How can a small helical protein grip a surface that is partly charged, partly oily and partly bare backbone? This site on an N-acetyltransferase from Burkholderiales poses that problem, with a strand, a glycine-rich loop and neighboring helices lying close together. Polar groups that give up water to enter such an interface need new partners, and nonpolar groups need room to fit.

The target sequence: MNEHKAQDRIVHEASPTHGVFFIEREGTRVAELTYQRGPKFATIDHTWVDDAMRGTGAGRRLVDAAVAWARTEQVKLRPVCSFARAVLQRVPEYSDVL

The starting binder, a 90-residue minibinder with three helices: NKLKEEKKEKLREKFEKIFDKIKEKLEKNKDKLSPEDFQKLKDDLNFAYDFYYDMLEESGGDDDDLKELYKNFKKDMSEFMKKVYKNFLQ

Backbone model:
């Protein structure tokens, strides 16, 4: 059983115009991805992973959740920052939503 | 197999060393950045590192895969530092 991964639930709080995916540990947010939503795309405007969560795959799990959501909503993900865009583009599995 | 895992471990150590140097350079230049820009750059760096950590963990350890991963990591860390310098006050 992957107890470490099972303890890190991703929560999605969404409105029609924006939203956030985040991971909580004991009531404290430890990683987060926020976006602004338009009709054809969701613009990712901020991502962060707490130093204690670095190297745990939290960032990847957040993006995986956003990708699954984008597929369901039929929108594309657009990172605001070109650096973040370049990094996400290295993951072939994301190509259908970037 | 054990040889491929040893190669991955050595690459992981290289990633950590490069990341630590980049983070140190960012911290040393904190006063040349607005507090907002510093925090965003730090967040970008941590997020990118976490992606590379995961891509390395998912790698099967083939030499070509590891070489490409390392090349891309170095390129992205270099581009990150260019972004840091572009954000210097003045």
């Amino acid at each position: 059983m992957n107890e470490h991964k099972a303890q890190d639930r991703i929560v999605h709080e969404a409105s029609p115009t924006h939203g956030v995916f985040f991971i909580e540990r004991e009531g404290t947010r430890v990683a987060e991805l926020t976006y602004q939503r338009g009709p054809k795309f969701a613009t990712i405007d901020h991502t962060w992973v707490d130093d204690a969560m670095r190297g745990t795959g939290a960032g990847r799990r957040l993006v995986d959740a956003a990708v699954a959501w984008a597929r369901t909503e039929q929108v594309k993900l657009r990172p605001v920052c070109s650096f973040a865009r370049a990094v996400l583009q290295r993951v072939p599995e994301y190509s259908d939503v970037l | 197999n054990k040889l491929k895992e040893e190669k991955k471990e050595k690459l992981r150590e290289k990633f950590e060393k490069i990341f630590d140097k980049i983070k140190e350079k960012l911290e040393k230049n904190k006063d040349k950045l607005s507090p907002e820009d510093f925090q965003k750059l730090k967040d970008d760096l941590n997020f990118a590192y976490d992606f590379y950590y995961d891509m390395l963990e998912e790698s099967g350890g083939d030499d070509d895969d590891l070489k490409e991963l390392y090349k891309n990591f170095k390129k992205d860390m270099s581009e990150f530092m260019k972004k840091v310098y572009k954000n210097f006050l003045q």

All structures and effects here are computed, with predicted complexes judged at their interface and nothing measured. Each mutant is compared with the parent, the best design up to that point. Residues belong to the binder unless marked as the target's.

## Positions 50 and 53

What does D50L/Y53H do in helix 2? The mutant is predicted to bind far worse. In the parent, D50 hydrogen-bonds to the target backbone from G55 through G59, and Y53 rests against target G55. No reliable complex emerges for the mutant. Leucine cannot accept hydrogen bonds, which makes D50L a likely cause, though Y53H may contribute.

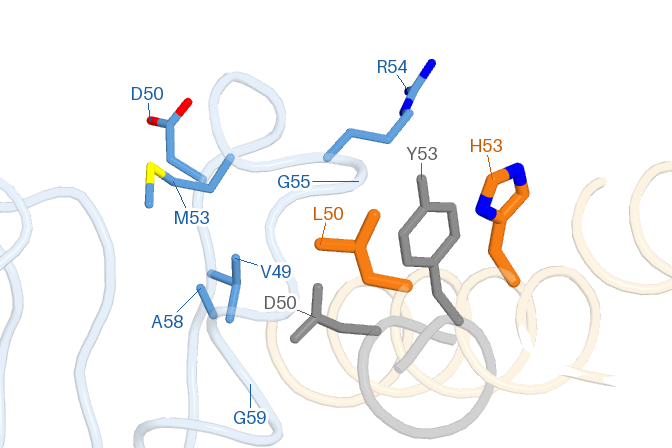
D50L/Y53H near target R54, G55, A58 and G59, with old side chains in gray, new ones in orange and target residues in blue. Each close-up shows one of several predicted models, with close polar atoms joined by dashes; some don't hold up in repeat predictions, and the text doesn't count them.

## Positions 54 and 72

How does D54T/N72D fare, with changes in helices 2 and 3? It is computed to be favorable. T54 lies against target R60, as the aspartate did, while D72 keeps the asparagine's contact with target R90 and adds a salt bridge. That charge pair plausibly outweighs a lost contact between F47 and target V49, but neither change is tested alone. This mutant becomes the parent.

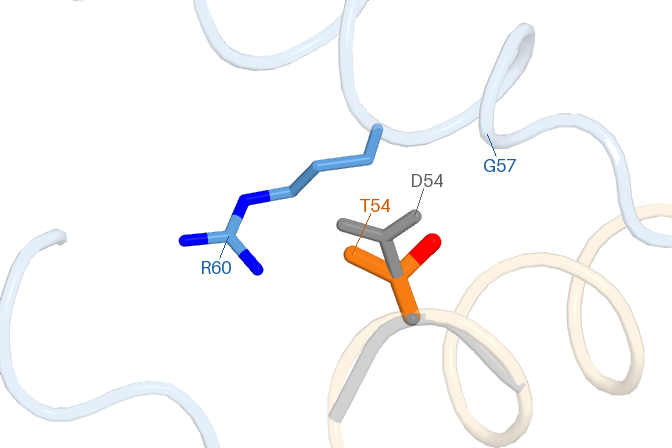
D54T beside target G57 and R60.

## Positions 47 and 49

What follows from F47V/Y49F in helix 2? Predicted binding is much worse, and the binder's placement becomes uncertain. The parent's F47 nestles among target T47, G59, V63 and L88, and Y49 leans on target R54. Valine probably falls short of filling that largely nonpolar pocket, although the loss of the tyrosine hydroxyl may matter too.

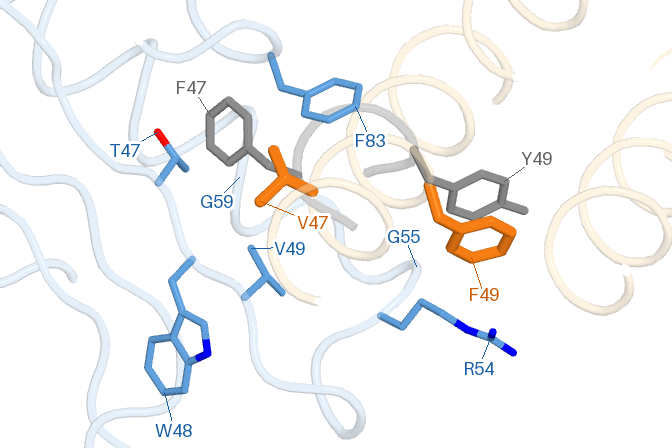
F47V/Y49F with target T47, V49, R54, G59 and F83.

## Positions 52 and 58

How does helix 2 respond to Y52I/E58K? The pair is computed to be unfavorable. Y52 hydrogen-bonds to target R90, whereas isoleucine touches target V87 instead. E58 forms a salt bridge with target R60, which the like-charged lysine only grazes. K42 also loses its salt bridge to target D51, and D44 its contact with target F83. The new nonpolar contact apparently cannot repay these losses.

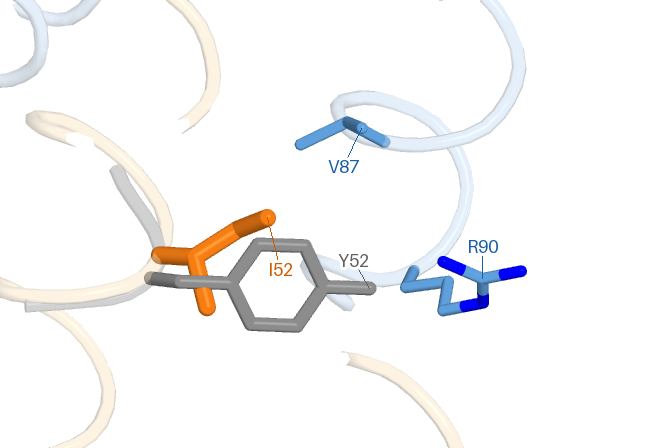
Y52I near target V87 and R90.

## Positions 42 and 50

What happens with K42I/D50N, both in helix 2? The mutant is predicted to bind far worse. Isoleucine gives up the salt bridge from K42 to target D51 and finds no lasting partner. N50 touches target R54, but of the aspartate's backbone hydrogen bonds it keeps only that to target G55. D43 also loses its hydrogen bond to target H46. Asparagine is about the size of aspartate, so charge may matter here, though K42I clouds the comparison.

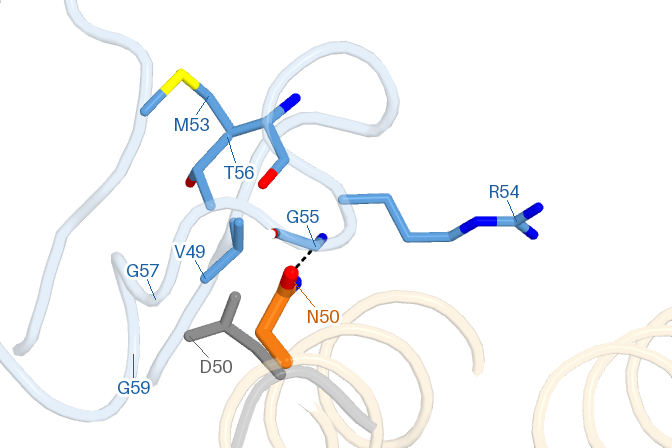
D50N beside target R54, G55, T56, G57 and G59.

## Positions 51 and 53

What is the effect of F51A/Y53W in helix 2? It is computed to be strongly unfavorable, with no dependable bound arrangement. The parent's F51 covers a broad target patch that includes V63, V87, L88, V91 and Y94. Alanine would leave much of it bare, and tryptophan might crowd target G55, where Y53 sits. Either could explain the result.

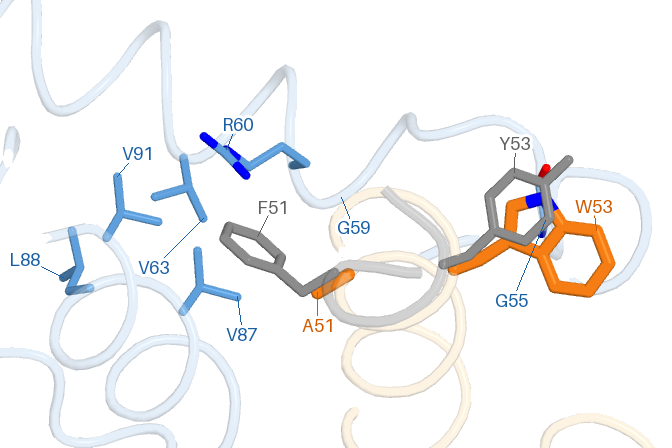
F51A/Y53W with target G55, R60, V63, V87, L88 and V91.

## Positions 43 and 46

Where does D43S/N46H, also in helix 2, leave the design? It is predicted to bind much worse. In the parent, D43 hydrogen-bonds to target H46 and touches target W48, while N46 hydrogen-bonds to target D51. Serine and histidine are still polar, but their reach and shape may not suit these partners. The mutant's modelled complex is too uncertain to tell.

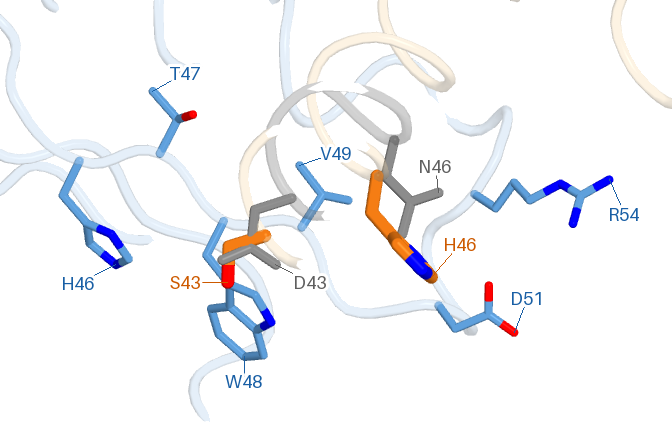
D43S/N46H near target H46, W48, V49 and D51.

## Position 49

What does Y49D do on its own in helix 2? The change is computed to be favorable. Like the tyrosine, D49 lies against target R54, but it also forms a salt bridge. E16 gains a backbone hydrogen bond with the same arginine, while F19 loses contact with it and K23 loses its salt bridge to target D51. This single change suggests that target R54 is better served here by an acid than by a ring. Y49D is carried forward.

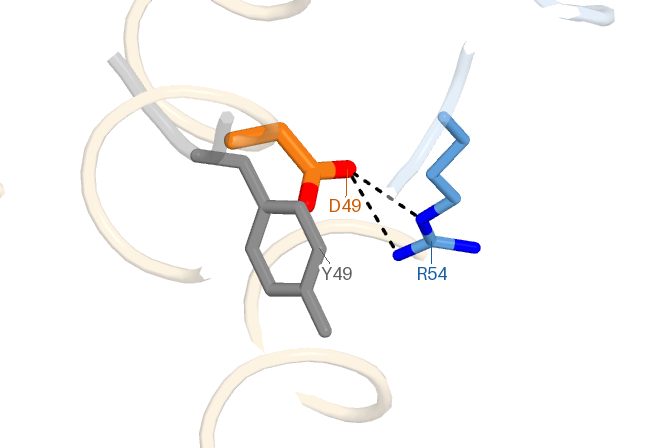
Y49D next to target R54.

## Positions 47 and 53

How does F47A/Y53F in helix 2 compare with the parent? Predicted binding is far worse, and no trustworthy complex forms. Y53F removes only a hydroxyl near target G55, but F47A removes the ring that meets target T47, V63, A84, V87 and L88. Together with the earlier valine mutant, this suggests a need for bulk at position 47, though both mutants carry a second change.

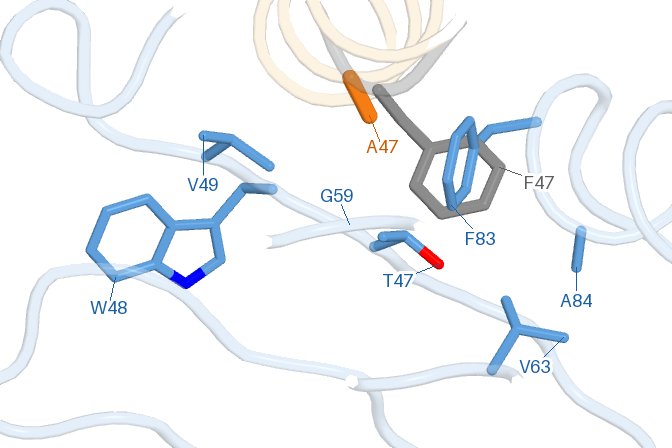
F47A among target T47, V49, G59, V63 and A84.

## Position 72

What comes of D72Y alone in helix 3? The mutant is predicted to bind worse. Tyrosine still lies against target R90, but the aspartate's salt bridge is gone. With nothing else changed, this supports the idea that negative charge is useful here, beyond simple contact.

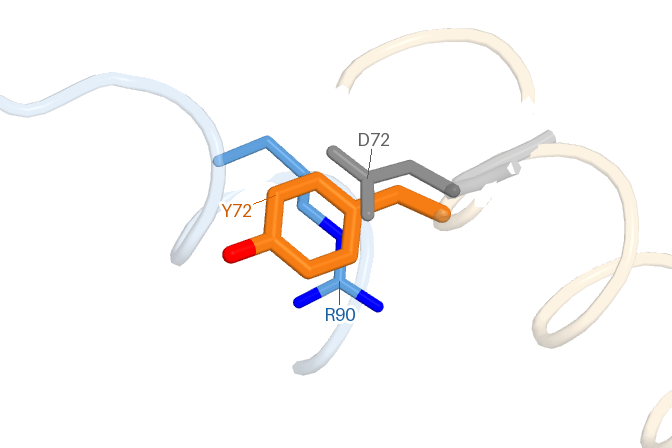
D72Y beside target R90.

## Positions 23 and 50

What does K23N/D50W do across helices 1 and 2? It is computed to be highly unfavorable, and the binder has no reliable placement. K23N removes a positive charge near target R54, which might be expected to help. Tryptophan, however, is large and cannot reproduce the hydrogen bonds from D50 to the target backbone, so D50W is the more likely cause.

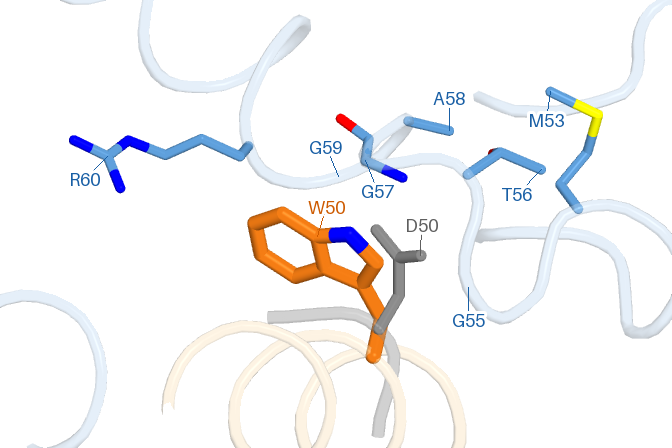
D50W against target G55, T56, G57, A58, G59 and R60.

## Positions 51 and 79

How does F51I/E79L, in helices 2 and 3, turn out? The mutant is predicted to bind better. I51 covers less than the phenylalanine but keeps contact with target R60, V87 and L88. L79 meets target F83, whereas the glutamate had no steady partner. D50 gains a hydrogen bond to the backbone of target R60, and Y53 one to that of target G55, although F47 loses target G59 and A84. New nonpolar contact or a reseated helix 2 could account for the gain. Both changes enter the parent.

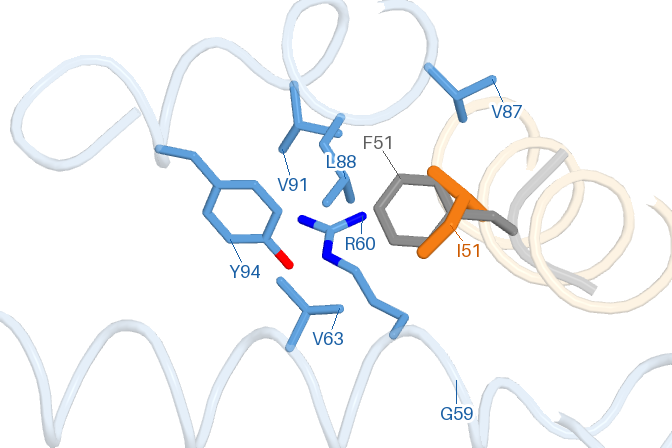
F51I with target R60, V63, V87, L88, V91 and Y94.

## Positions 50 and 80

What is the result of D50E/F80W in helices 2 and 3? Predicted binding becomes far worse. E50 keeps the charge, but its backbone hydrogen bonds shift, gaining target G55 and losing target G59 and R60. W80 touches target F83 as the phenylalanine did, yet L79 loses that contact, and T54 loses a hydrogen bond it has in the parent to target R60. The longer acid may fit the loop poorly, or the larger ring may displace its neighbor.

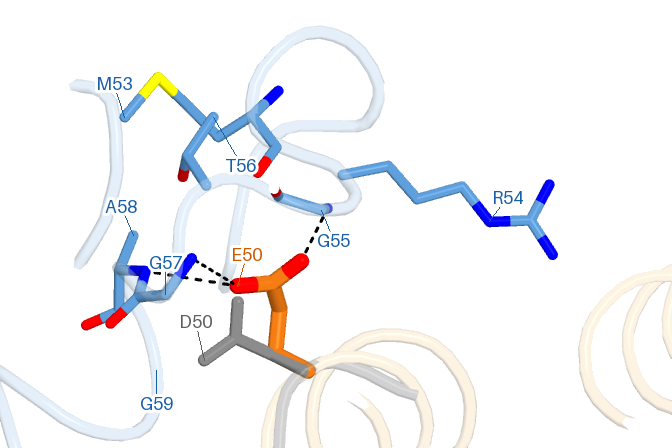
D50E near target R54, G55, G57, A58 and G59.

## Positions 19 and 23

How does helix 1 take F19W/K23N? The pair is computed to be strongly unfavorable. W19 lies against target R54, which F19 only brushes, and N23 removes a nearby like charge while making no stable contact. E16 gains a salt bridge to that arginine as D20 loses one. Farther away, T54 loses its hydrogen bond to target R60, and L79 leaves target F83. These mixed shifts do not readily explain so large a drop.

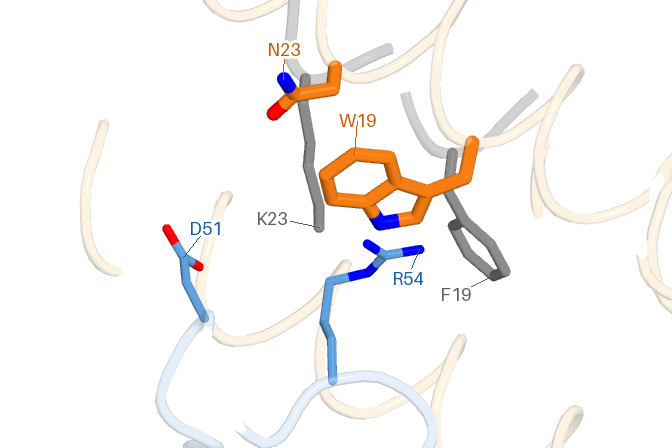
F19W/K23N near target D51 and R54.

## Positions 19 and 40

What about F19D/K40H, in helices 1 and 2? This mutant is predicted to bind much worse. D19 forms a salt bridge with target R54, but D20 loses its own. Position 40 merely trades a glancing contact with target D45 for one with target H46. Y53 and T54 lose their hydrogen bonds to target G55 and R60, although D50 gains one to target G55. The new acid may simply compete for the arginine, but the size of the loss remains unexplained.

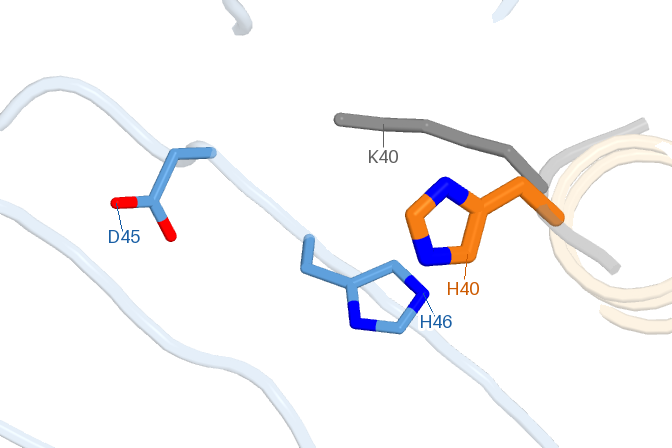
K40H beside target D45 and H46.

## Positions 46 and 54

What does N46D/T54D do in helix 2? It is computed to be very unfavorable. N46 hydrogen-bonds to target D51 and the backbone of target V49, whereas D46 puts a like charge beside target D51. D54 replaces the threonine's hydrogen bond to target R60 with a salt bridge, while D50 loses its bond to the backbone of target A58. Repulsion at position 46 plausibly dominates, though the earlier gain with D54T/N72D leaves aspartate at 54 suspect too.

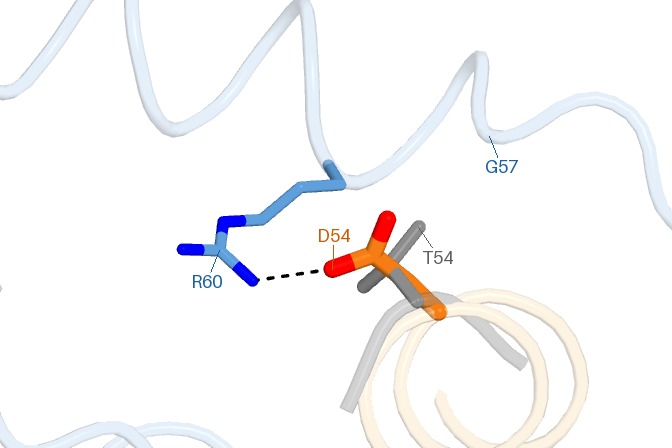
T54D with target G57 and R60.

## Positions 48 and 58

How does A48K/E58F fare in helix 2? Predicted binding is far worse, with no convincing complex. The small A48 sits against target F83, where a long, charged lysine may not fit. Phenylalanine at 58 removes a like charge near target E93 but also the salt bridge to target R60. The two effects cannot be separated.

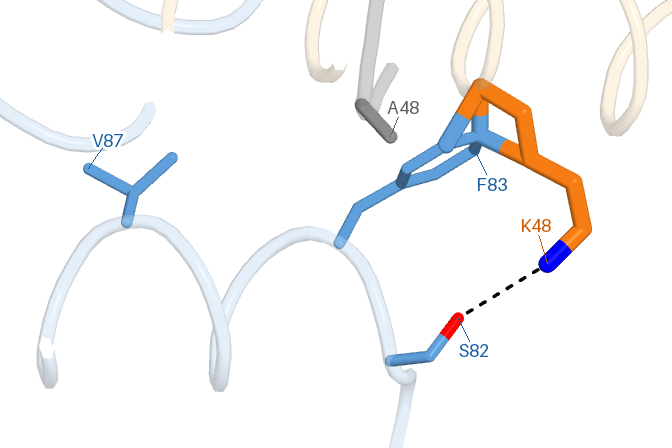
A48K near target S82, F83 and V87.

## What the target wants

The best design overall carries Y49D/F51I/D54T/N72D/E79L. It is predicted to bind far better than the starting binder, and its interface is modelled with confidence.

Its sequence: NKLKEEKKEKLREKFEKIFDKIKEKLEKNKDKLSPEDFQKLKDDLNFADDIYYTMLEESGGDDDDLKELYKDFKKDMSLFMKKVYKNFLQ

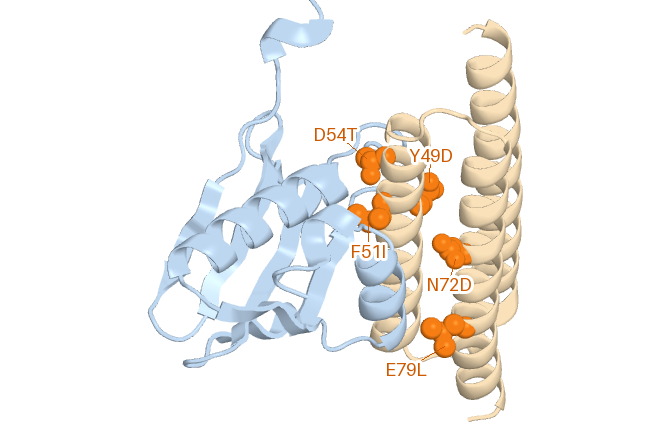
The whole final complex, with the target in pale blue, the binder in pale orange and side chains that differ from the start as orange spheres.

The predictions favor a binder anchored by helix 2, with aspartate at 50 accepting backbone hydrogen bonds from target G57 through R60, where the loop enters a helix. Every mutant replacing it, even with asparagine or glutamate, is predicted to bind far worse, although each carries another change. Beside it, they favor a large nonpolar residue at 47 and a substantial one at 51, where isoleucine suffices. Target F83 is covered by the small A48 and the larger M77, L79 and F80.

Around this core, the predictions favor acids at 49 and 72, facing target R54 and R90, the preferences best supported by single changes. They also favor keeping T54 and E58 at target R60, K42 and N46 at target D51, and D43 at target H46.

The changes to avoid, by these predictions, are shrinking 47, cutting 51 down to alanine, adding a long charged side chain at 48, and placing like charges together at 46 or 58. An extra salt bridge is no guarantee of better predicted binding when existing contacts are lost along with it.